# Reading a nanobody interface on ribosomal protein eS24

The surface this nanobody covers on small ribosomal subunit protein eS24, from unclassified Methanomassiliicoccales, combines strands, loops and helices, with charged side chains beside aromatic and aliphatic ones. All structures and outcomes here are computed predictions, not measurements.

Target, possibly a single domain: MKFEIESKKQNLLQKRWEVRFKVEHVGAATPKRDELRQKVAEAMNSKKELVIIDNTSTETGSGISHGYAKVYETIEGVKRSEKNYMLVRHGLAEKKAKTAGAKSAKK

Starting nanobody: QVQLVESGGGLVQAEGSLRLSCLVSGDYFDAASLGWYRQAPGKQREFVARIWLPNTINYADSVRGRFTISKDNSKKTLYLQMGSLQPEDTAVYYCRLAYYYEYWGQGTQVTVSS

A model of the two together, with the target as the first chain:
């Protein structure tokens, strides 16, 4: 697997990097989210917990995938900026059971 | 626990220079997003400069070309070299370290007289 940062841009207001990356995985399965998070974290000298994979797409028949990631300065920034489903997807929150009237806004 | 202590502020005449220092105690200095912010009386705190590894430095447009951010990993010290100072640069300058959590210093006053 070959990992490459294609571009990065700082979002000063949200205190994060917005990162586009490419992964070449010819002859292998598409990399899992946590593997991509770790590669982005290493490339950005950060921690996996601070990396959110927003989306990925695979070029048909090529073994090449492109992705968009957000790399935050702090865990508080992640939790403030990302919706709960994204936090659950990344293992940073647990999916909550649905109940009538449950879980109106906190804080 | 991470603590940040700014120094080097003071009173300087316009067109003068100052060098601010921020001594960091604790972990994360090498990997952190390190920066300077400032707050003038009655204004919101604003971004001045940042170094975020490996080699990316950003400046606010208002200080570009006049200020230089740098760091010394062995001394765990962040610097801001300020040149061509103007009265509008008058503010309390804060050091910031961000790595998982955010940490701020207490600030150092910079006053630029005309």
């Amino acid at each position: 697997m070959k990992f490459e940062i294609e571009s990065k841009k700082q979002n000063l207001l949200q205190k994060r990097w917005e990162v586009r990356f490419k992964v070449e995985h010819v002859g292998a399965a598409t990399p899992k989210r946590d593997e991509l998070r770790q590669k982005v974290a290493e490339a950005m000298n950060s921690k996996k917990e601070l990396v959110i994979i927003d989306n990925t797409s695979t070029e048909t028949g090529s073994g090449i995938s492109h992705g968009y990631a957000k790399v935050y300065e702090t865990i508080e920034g992640v939790k403030r900026s990302e919706k709960n489903y994204m936090l659950v997807r990344h293992g940073l929150a647990e999916k909550k059971a649905k109940t009538a009237g449950a879980k109106s806004a906190k804080k | 626990q991470v603590q940040l202590v700014e120094s080097g502020g003071g009173l300087v005449q316009a067109e003068g220079s100052l060098r601010l220092s921020c001594l960091v105690s604790g972990d994360y200095f090498d990997a952190a997003s390190l920066g300077w912010y400032r707050q003038a009386p009655g204004k919101q705190r604003e971004f001045v400069a940042r170094i975020w590894l490996p080699n990316t430095i950003n400046y606010a447009d208002s200080v570009r070309g006049r200020f230089t951010i740098s760091k010394d990993n062995s001394k765990k010290t962040l610097y801001l070299q300020m040149g061509s100072l103007q009265p509008e640069d008058t503010a309390v300058y804060y050091c910031r370290l961000a790595y998982y959590y955010e940490y701020w210093g207490q600030g150092t006053q910079v006053t630029v007289s005309s």

Numbering runs sequentially along each chain, without an antibody scheme. Initially, the binder's CDR1 meets target Asn45 and Glu73, CDR2 reaches strand residues Gln10, Arg16 and Trp17 as well as Tyr72 and Glu73, and CDR3 touches Lys47, Glu49, Glu73 and Ile75. Each round mutates the parent, the best design so far, and is compared with it.

## 1. Asp30Ser and Arg96Ser

Problem: What happens with Asp30Ser in CDR1 and Arg96Ser in CDR3?

Solution: Predicted affinity falls. Asp30 only grazes target Asn45, while Arg96 forms a salt bridge with target Glu73 despite nearby Lys15. The variant has no reliable pose. Losing the bridge may outweigh relieving the repulsion, though the mutations are not separated.

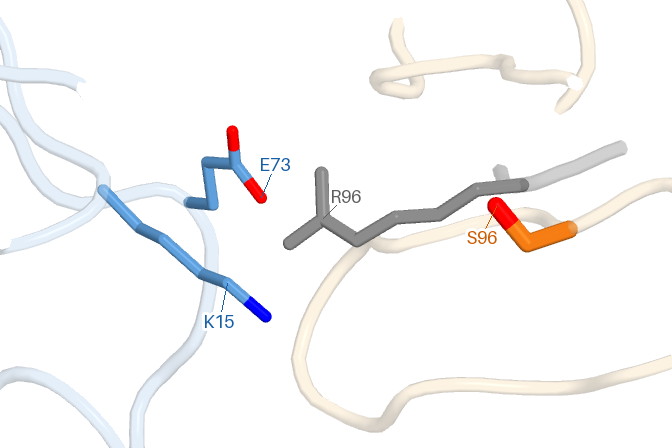
Arg96Ser near target Lys15 and Glu73, with the old side chain gray, the new one orange and target residues blue. Here and below, any dashes link polar atoms that lie close in one sampled model; the text counts only contacts that most of the models share.

## 2. Tyr99Phe and Tyr100Leu

Problem: How does CDR3 respond to Tyr99Phe and Tyr100Leu?

Solution: The pair comes out behind in the prediction. Both tyrosines rest against target Lys47. Tyr100 also meets Glu49 and Ile75, and makes backbone hydrogen bonds with Glu73 and Ile75. The variant's placement is uncertain; losing a ring or either hydroxyl could matter.

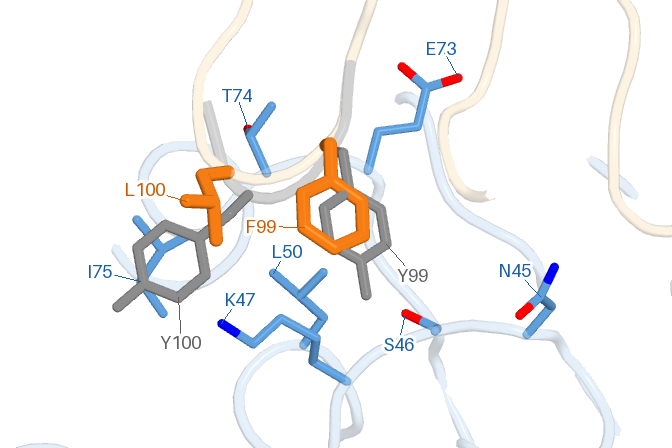
Tyr99Phe and Tyr100Leu overlaid on the parent's pose, near target Lys47, Glu73 and Ile75.

## 3. Trp52Tyr

Problem: What does Trp52Tyr do in CDR2?

Solution: Computed binding goes down. Trp52 lies against target Arg16, Trp17, Tyr72 and Glu73, whereas tyrosine yields no dependable pose. Its ring shape or hydroxyl may suit this spot poorly.

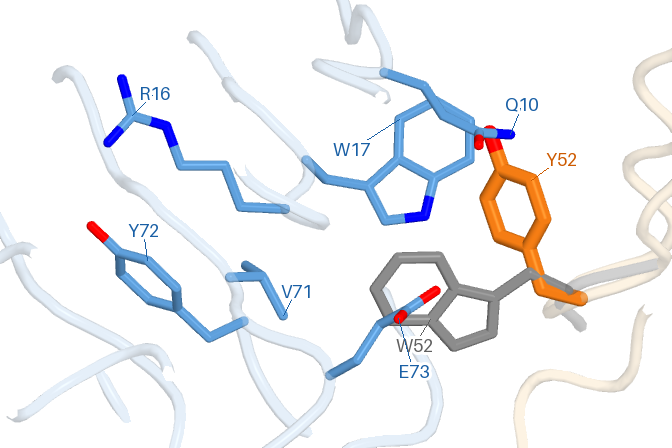
Trp52Tyr overlaid on the parent's pose, beside target Arg16, Trp17 and Glu73.

## 4. Arg50Tyr and Tyr99Lys

Problem: How do Arg50Tyr in CDR2 and Tyr99Lys in CDR3 fare?

Solution: This is a poorer predicted binder, with no settled pose. Arg50's salt bridge to target Glu73 becomes impossible, and a positive charge replaces the ring beside target Lys47. Repulsion is plausible, but either mutation could be responsible.

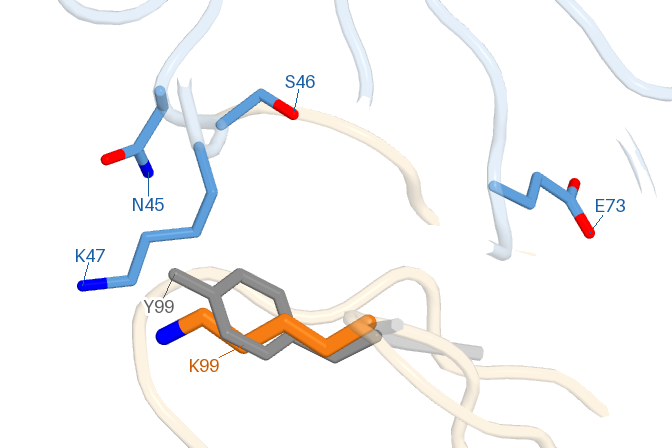
Tyr99Lys near target Asn45, Ser46 and Lys47.

## 5. Trp52Gly

Problem: What follows from Trp52Gly?

Solution: The mutation is expected to hurt. Glycine has no side chain to lay against target Arg16 and Trp17, and the complex becomes uncertain, probably for lack of that packing.

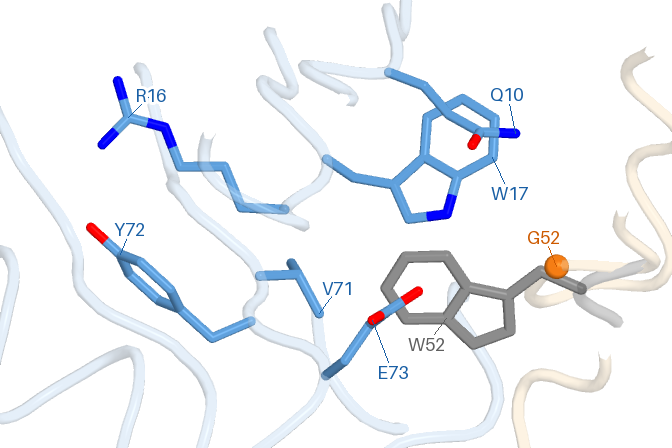
Trp52Gly overlaid on the parent's pose, near target Arg16, Trp17 and Tyr72.

## 6. Ser33Lys

Problem: What is the effect of Ser33Lys in CDR1?

Solution: Predicted affinity drops. Ser33 nestles against target Glu73 and hydrogen-bonds to it. Lysine offers an opposite charge to the glutamate, yet gives no trustworthy pose. It may be too long, or be repelled by target Lys15 and Arg16.

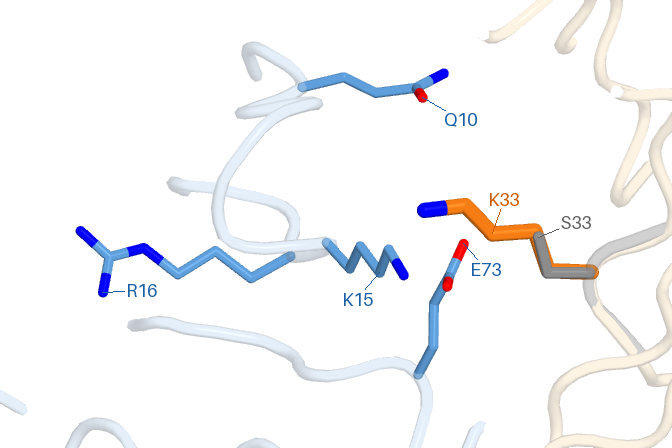
Ser33Lys overlaid on the parent's pose, with target Lys15, Arg16 and Glu73.

## 7. Thr56Phe and Tyr100Gln

Problem: Where do Thr56Phe in CDR2 and Tyr100Gln in CDR3 leave the design?

Solution: It falls behind in the prediction, its position unresolved. Thr56 touches target Trp17, where phenylalanine adds bulk. Glutamine could keep Tyr100's backbone bonds but offers no flat ring to target Lys47 and Ile75. Either change may contribute.

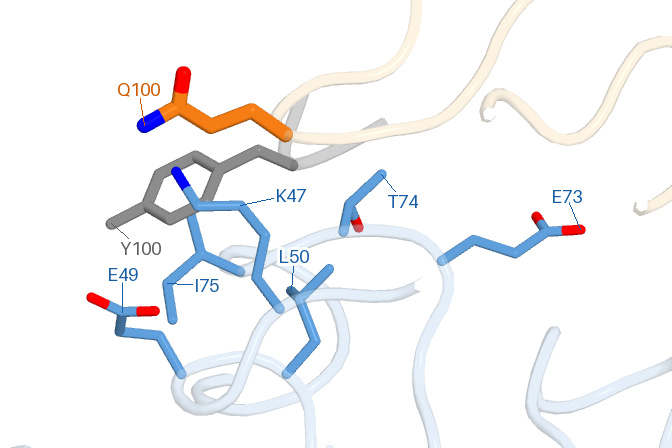
Tyr100Gln overlaid on the parent's pose, near target Lys47, Glu49 and Ile75.

## 8. Ala31Tyr and Ala98Arg

Problem: What comes of Ala31Tyr in CDR1 with Ala98Arg in CDR3?

Solution: Computed binding declines. Ala31 touches target Asn45, and Ala98 sits against target Glu73. With both enlarged, no convincing pose emerges. Arginine may crowd the glutamate, although this pairing cannot show that.

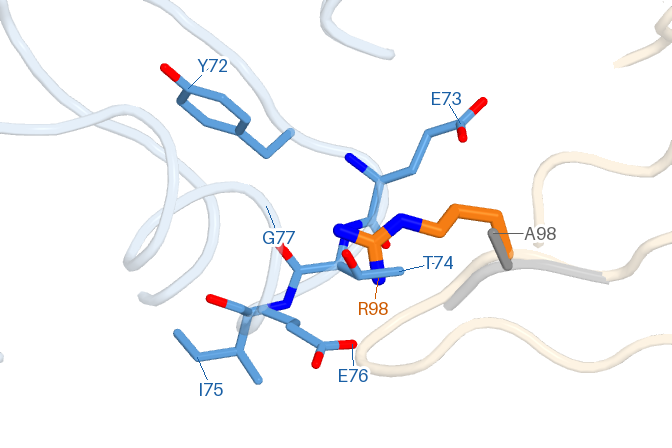
Ala98Arg overlaid on the parent's pose, beside target Glu73, Thr74 and Ile75.

## 9. Trp52Met and Thr56Met

Problem: How does CDR2 take Trp52Met and Thr56Met?

Solution: Together they are expected to hurt. Both original residues contact target Trp17, and the variant cannot be placed reliably. Flexible methionines may reproduce that fit poorly, with their individual effects unknown.

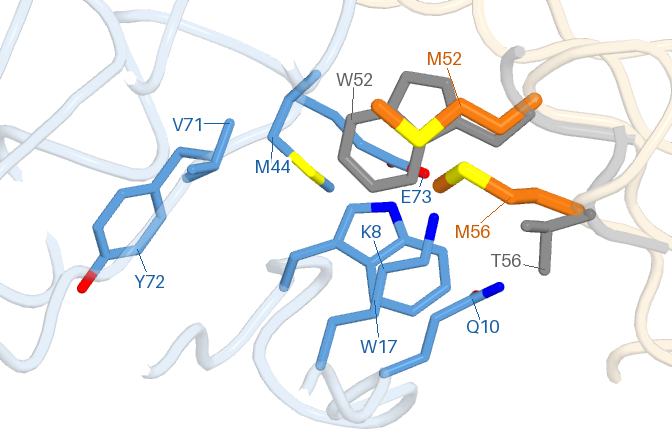
Trp52Met and Thr56Met overlaid on the parent's pose, around target Gln10, Trp17 and Glu73.

## 10. Tyr99Glu

Problem: What does Tyr99Glu do?

Solution: It makes a poorer predicted binder. Glutamate could pair with target Lys47, which Tyr99 leans on, but the pose becomes doubtful. The ring's packing seems to matter more than complementary charge.

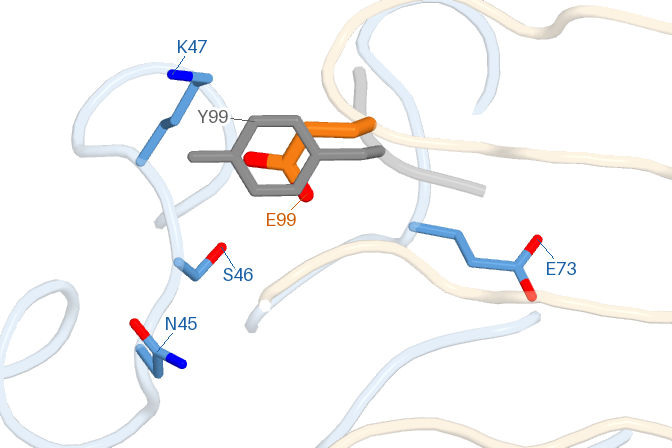
Tyr99Glu beside target Asn45, Ser46 and Lys47.

## 11. Pro54Asn

Problem: How does Pro54Asn in CDR2 fare?

Solution: Predicted affinity falls. Pro54 has no lasting contact with the target, yet the variant lacks a firm pose. Contacts do not explain this; loop shape might.

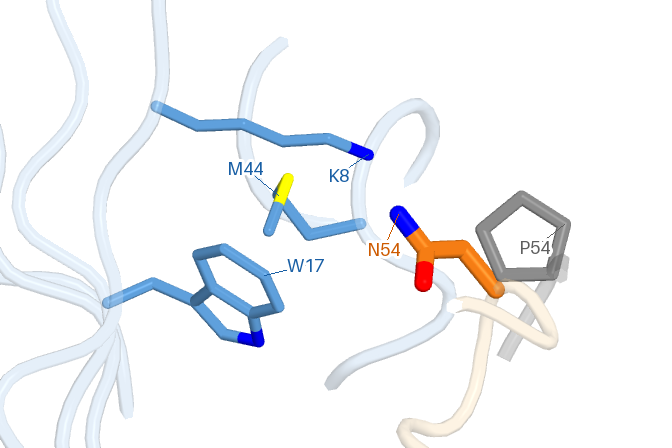
Pro54Asn overlaid on the parent's pose, near target Lys8, Trp17 and Met44.

## 12. Arg50Asn

Problem: What happens with Arg50Asn?

Solution: Computed binding goes up, and this becomes the parent. The salt bridge to target Glu73 gives way to a hydrogen bond with target Gln10. Binder Arg96 already pairs with Glu73, so a short, neutral residue may fit better than another positive charge.

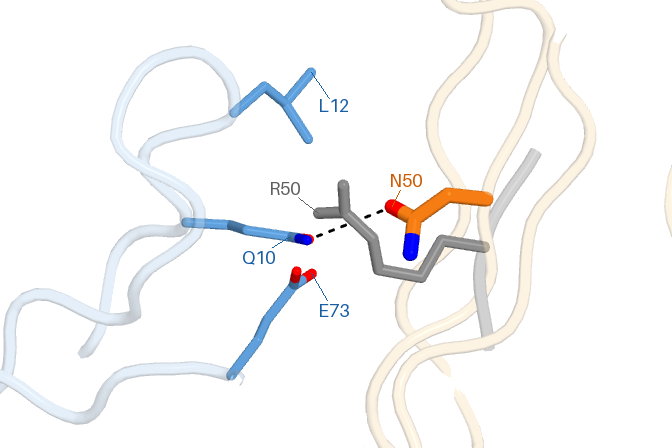
Arg50Asn with target Gln10, Leu12 and Glu73.

## 13. Trp52Phe and Asn55Asp

Problem: What do Trp52Phe and Asn55Asp do in CDR2?

Solution: Predicted affinity falls sharply. In this parent, Trp52 also reaches target Gln10 and Lys15, while Asn55 makes no persistent contact. The variant shrinks the ring, adds a charge and has no reliable pose, leaving the cause open.

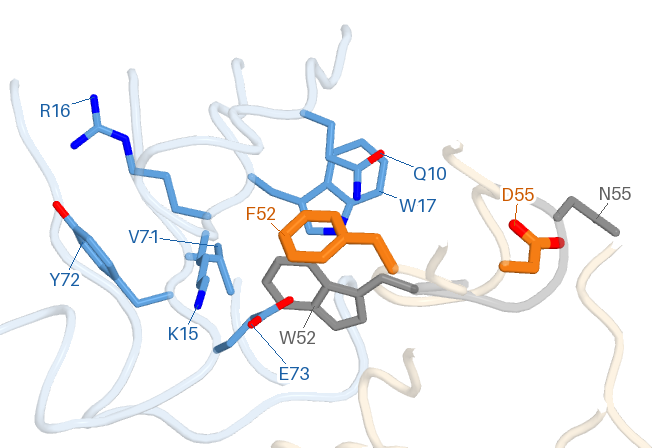
Trp52Phe and Asn55Asp near target Gln10, Lys15, Arg16 and Trp17.

## 14. Asn50Pro and Leu53Phe

Problem: How does CDR2 respond to Asn50Pro and Leu53Phe?

Solution: The pair comes out far behind in the prediction, with its placement unclear. Proline cannot make Asn50's bond to target Gln10 and restricts the backbone. Phenylalanine may crowd target Trp17 and Met44, which Leu53 touches. Either could be costly.

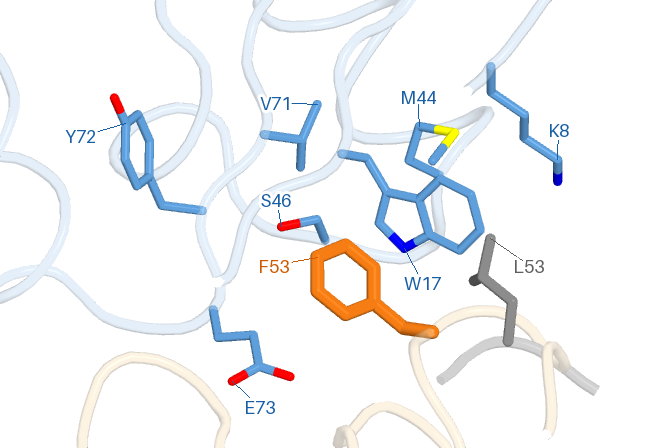
Leu53Phe near target Trp17 and Met44.

## 15. Ala98Tyr

Problem: What is the effect of Ala98Tyr?

Solution: Computed binding goes down steeply. Alanine fits against target Glu73, while tyrosine gives no credible pose. Together with round 8, this suggests little spare room here.

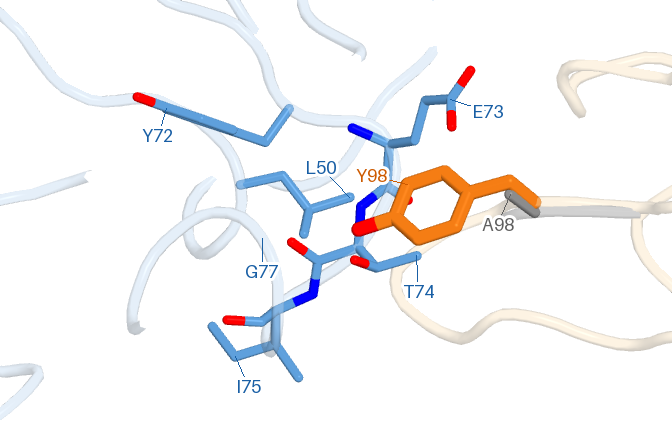
Ala98Tyr overlaid on the parent's pose, near target Tyr72, Glu73 and Ile75.

## 16. Tyr99Thr

Problem: What follows from Tyr99Thr?

Solution: The mutation is expected to hurt badly. Tyr99 now lies along target Ser46 and Lys47, and threonine leaves the complex unresolved. It keeps a hydroxyl but probably lacks the reach and surface of the ring.

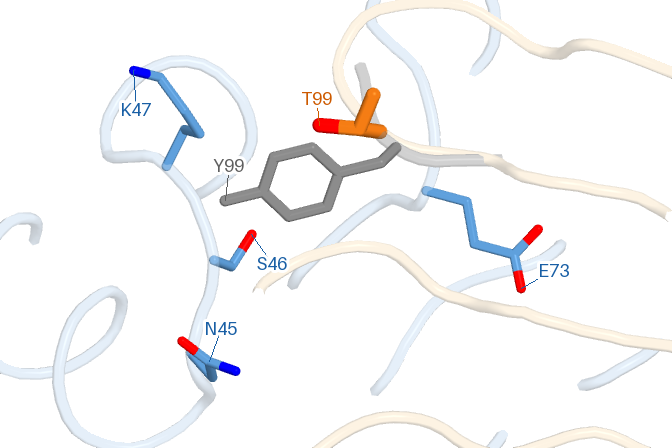
Tyr99Thr beside target Asn45, Ser46 and Lys47.

## 17. Trp52Phe and Pro54Gly

Problem: What do Trp52Phe and Pro54Gly do in CDR2?

Solution: They give a better predicted binder, which becomes the parent. Phe52 retains target Gln10, Lys15, Arg16, Trp17 and Glu73, and trades Tyr72 for Leu12. Gly54, like proline, makes no lasting contact.

Elsewhere, binder Leu53 gains target Glu73, Asn55 gains Trp17, and Tyr99 hydrogen-bonds to the Asn45 backbone. Binder Asn50 loses its bond to Gln10, and Thr56 leaves Trp17. Given round 13, glycine may let the loop settle around the smaller ring, but neither mutation alone earns the credit.

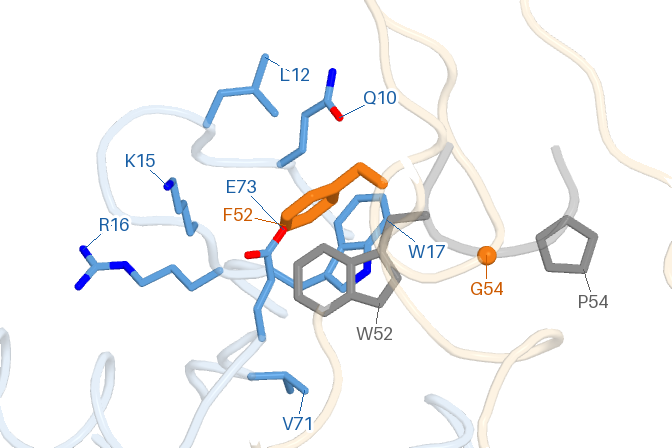
Trp52Phe and Pro54Gly near target Gln10, Leu12, Arg16 and Trp17.

## 18. Phe52Trp

Problem: What happens with Phe52Trp?

Solution: Predicted affinity drops sharply. Phe52's packing across target Gln10, Leu12 and Trp17 gives way to an uncertain pose. This isolates position 52: with Gly54 present, phenylalanine is strongly favored over tryptophan. The suitable ring size apparently depends on the surrounding loop.

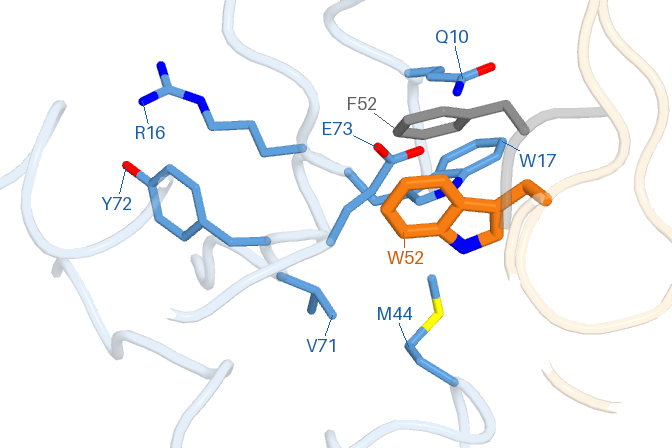
Phe52Trp near target Gln10, Arg16, Trp17 and Glu73.

## 19. Ala31Tyr and Asn55Asp

Problem: How do Ala31Tyr in CDR1 and Asn55Asp in CDR2 fare?

Solution: They come out ahead in the prediction and are kept. Tyr31 rests on target Asn45, which alanine only brushes in this parent. Asp55 stays against target Trp17 and adds a salt bridge to Lys8. Both contacts plausibly help, but their shares are unknown. Each mutation also appears in an earlier losing pair, so a pair's result need not condemn its members.

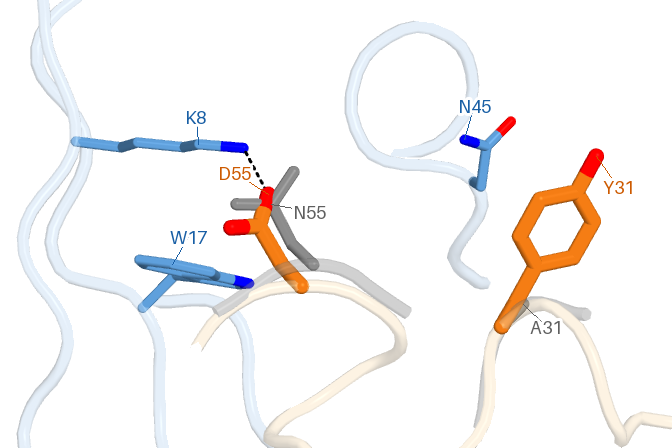
Ala31Tyr and Asn55Asp with target Lys8, Trp17 and Asn45.

## What this target wants from a binder

The best design comes from round 19 and carries Ala31Tyr, Arg50Asn, Trp52Phe, Pro54Gly and Asn55Asp. It is a far better predicted binder than the start, with a confidently modelled interface.

Final nanobody: QVQLVESGGGLVQAEGSLRLSCLVSGDYFDYASLGWYRQAPGKQREFVANIFLGDTINYADSVRGRFTISKDNSKKTLYLQMGSLQPEDTAVYYCRLAYYYEYWGQGTQVTVSS

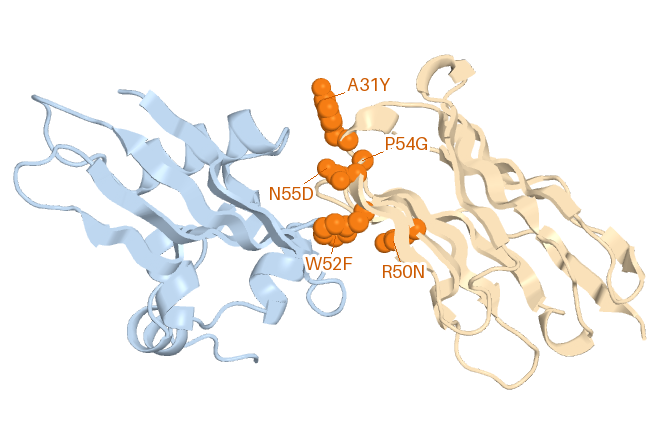
The final complex, with the target pale blue, the binder pale orange and side chains that differ from the start as orange spheres.

Around target Glu73, the predictions favor small residues at binder positions 33 and 98, with Ser33 supplying a hydrogen bond and Arg96 a salt bridge. Position 50 does better with neutral asparagine than with arginine, although it has no steady contact in the final design.

Over the target's strands, they favor an aromatic ring at binder position 52, specifically phenylalanine when accompanied by Gly54. Binder Leu53 and Asp55 flank target Trp17, Asp55 pairs with Lys8, and Thr56 and Asn58 engage Gln10.

From target Asn45 to Leu50, and at Ile75, they favor tyrosines. Binder Tyr31 and Tyr99 meet Asn45, Tyr99 and Tyr100 cover Lys47, and Tyr100 and Tyr101 rest on Ile75, with Tyr100 also bonding backbone to backbone.

The predictions discourage bulk at binder positions 33 and 98, removing the ring at 52 or 99, and asparagine in place of Pro54. Replacing Arg96 or Tyr100 also looks risky, though both are tested only in pairs. Opposite charge alone is a poor guide: the favored charges are those that also fit the space.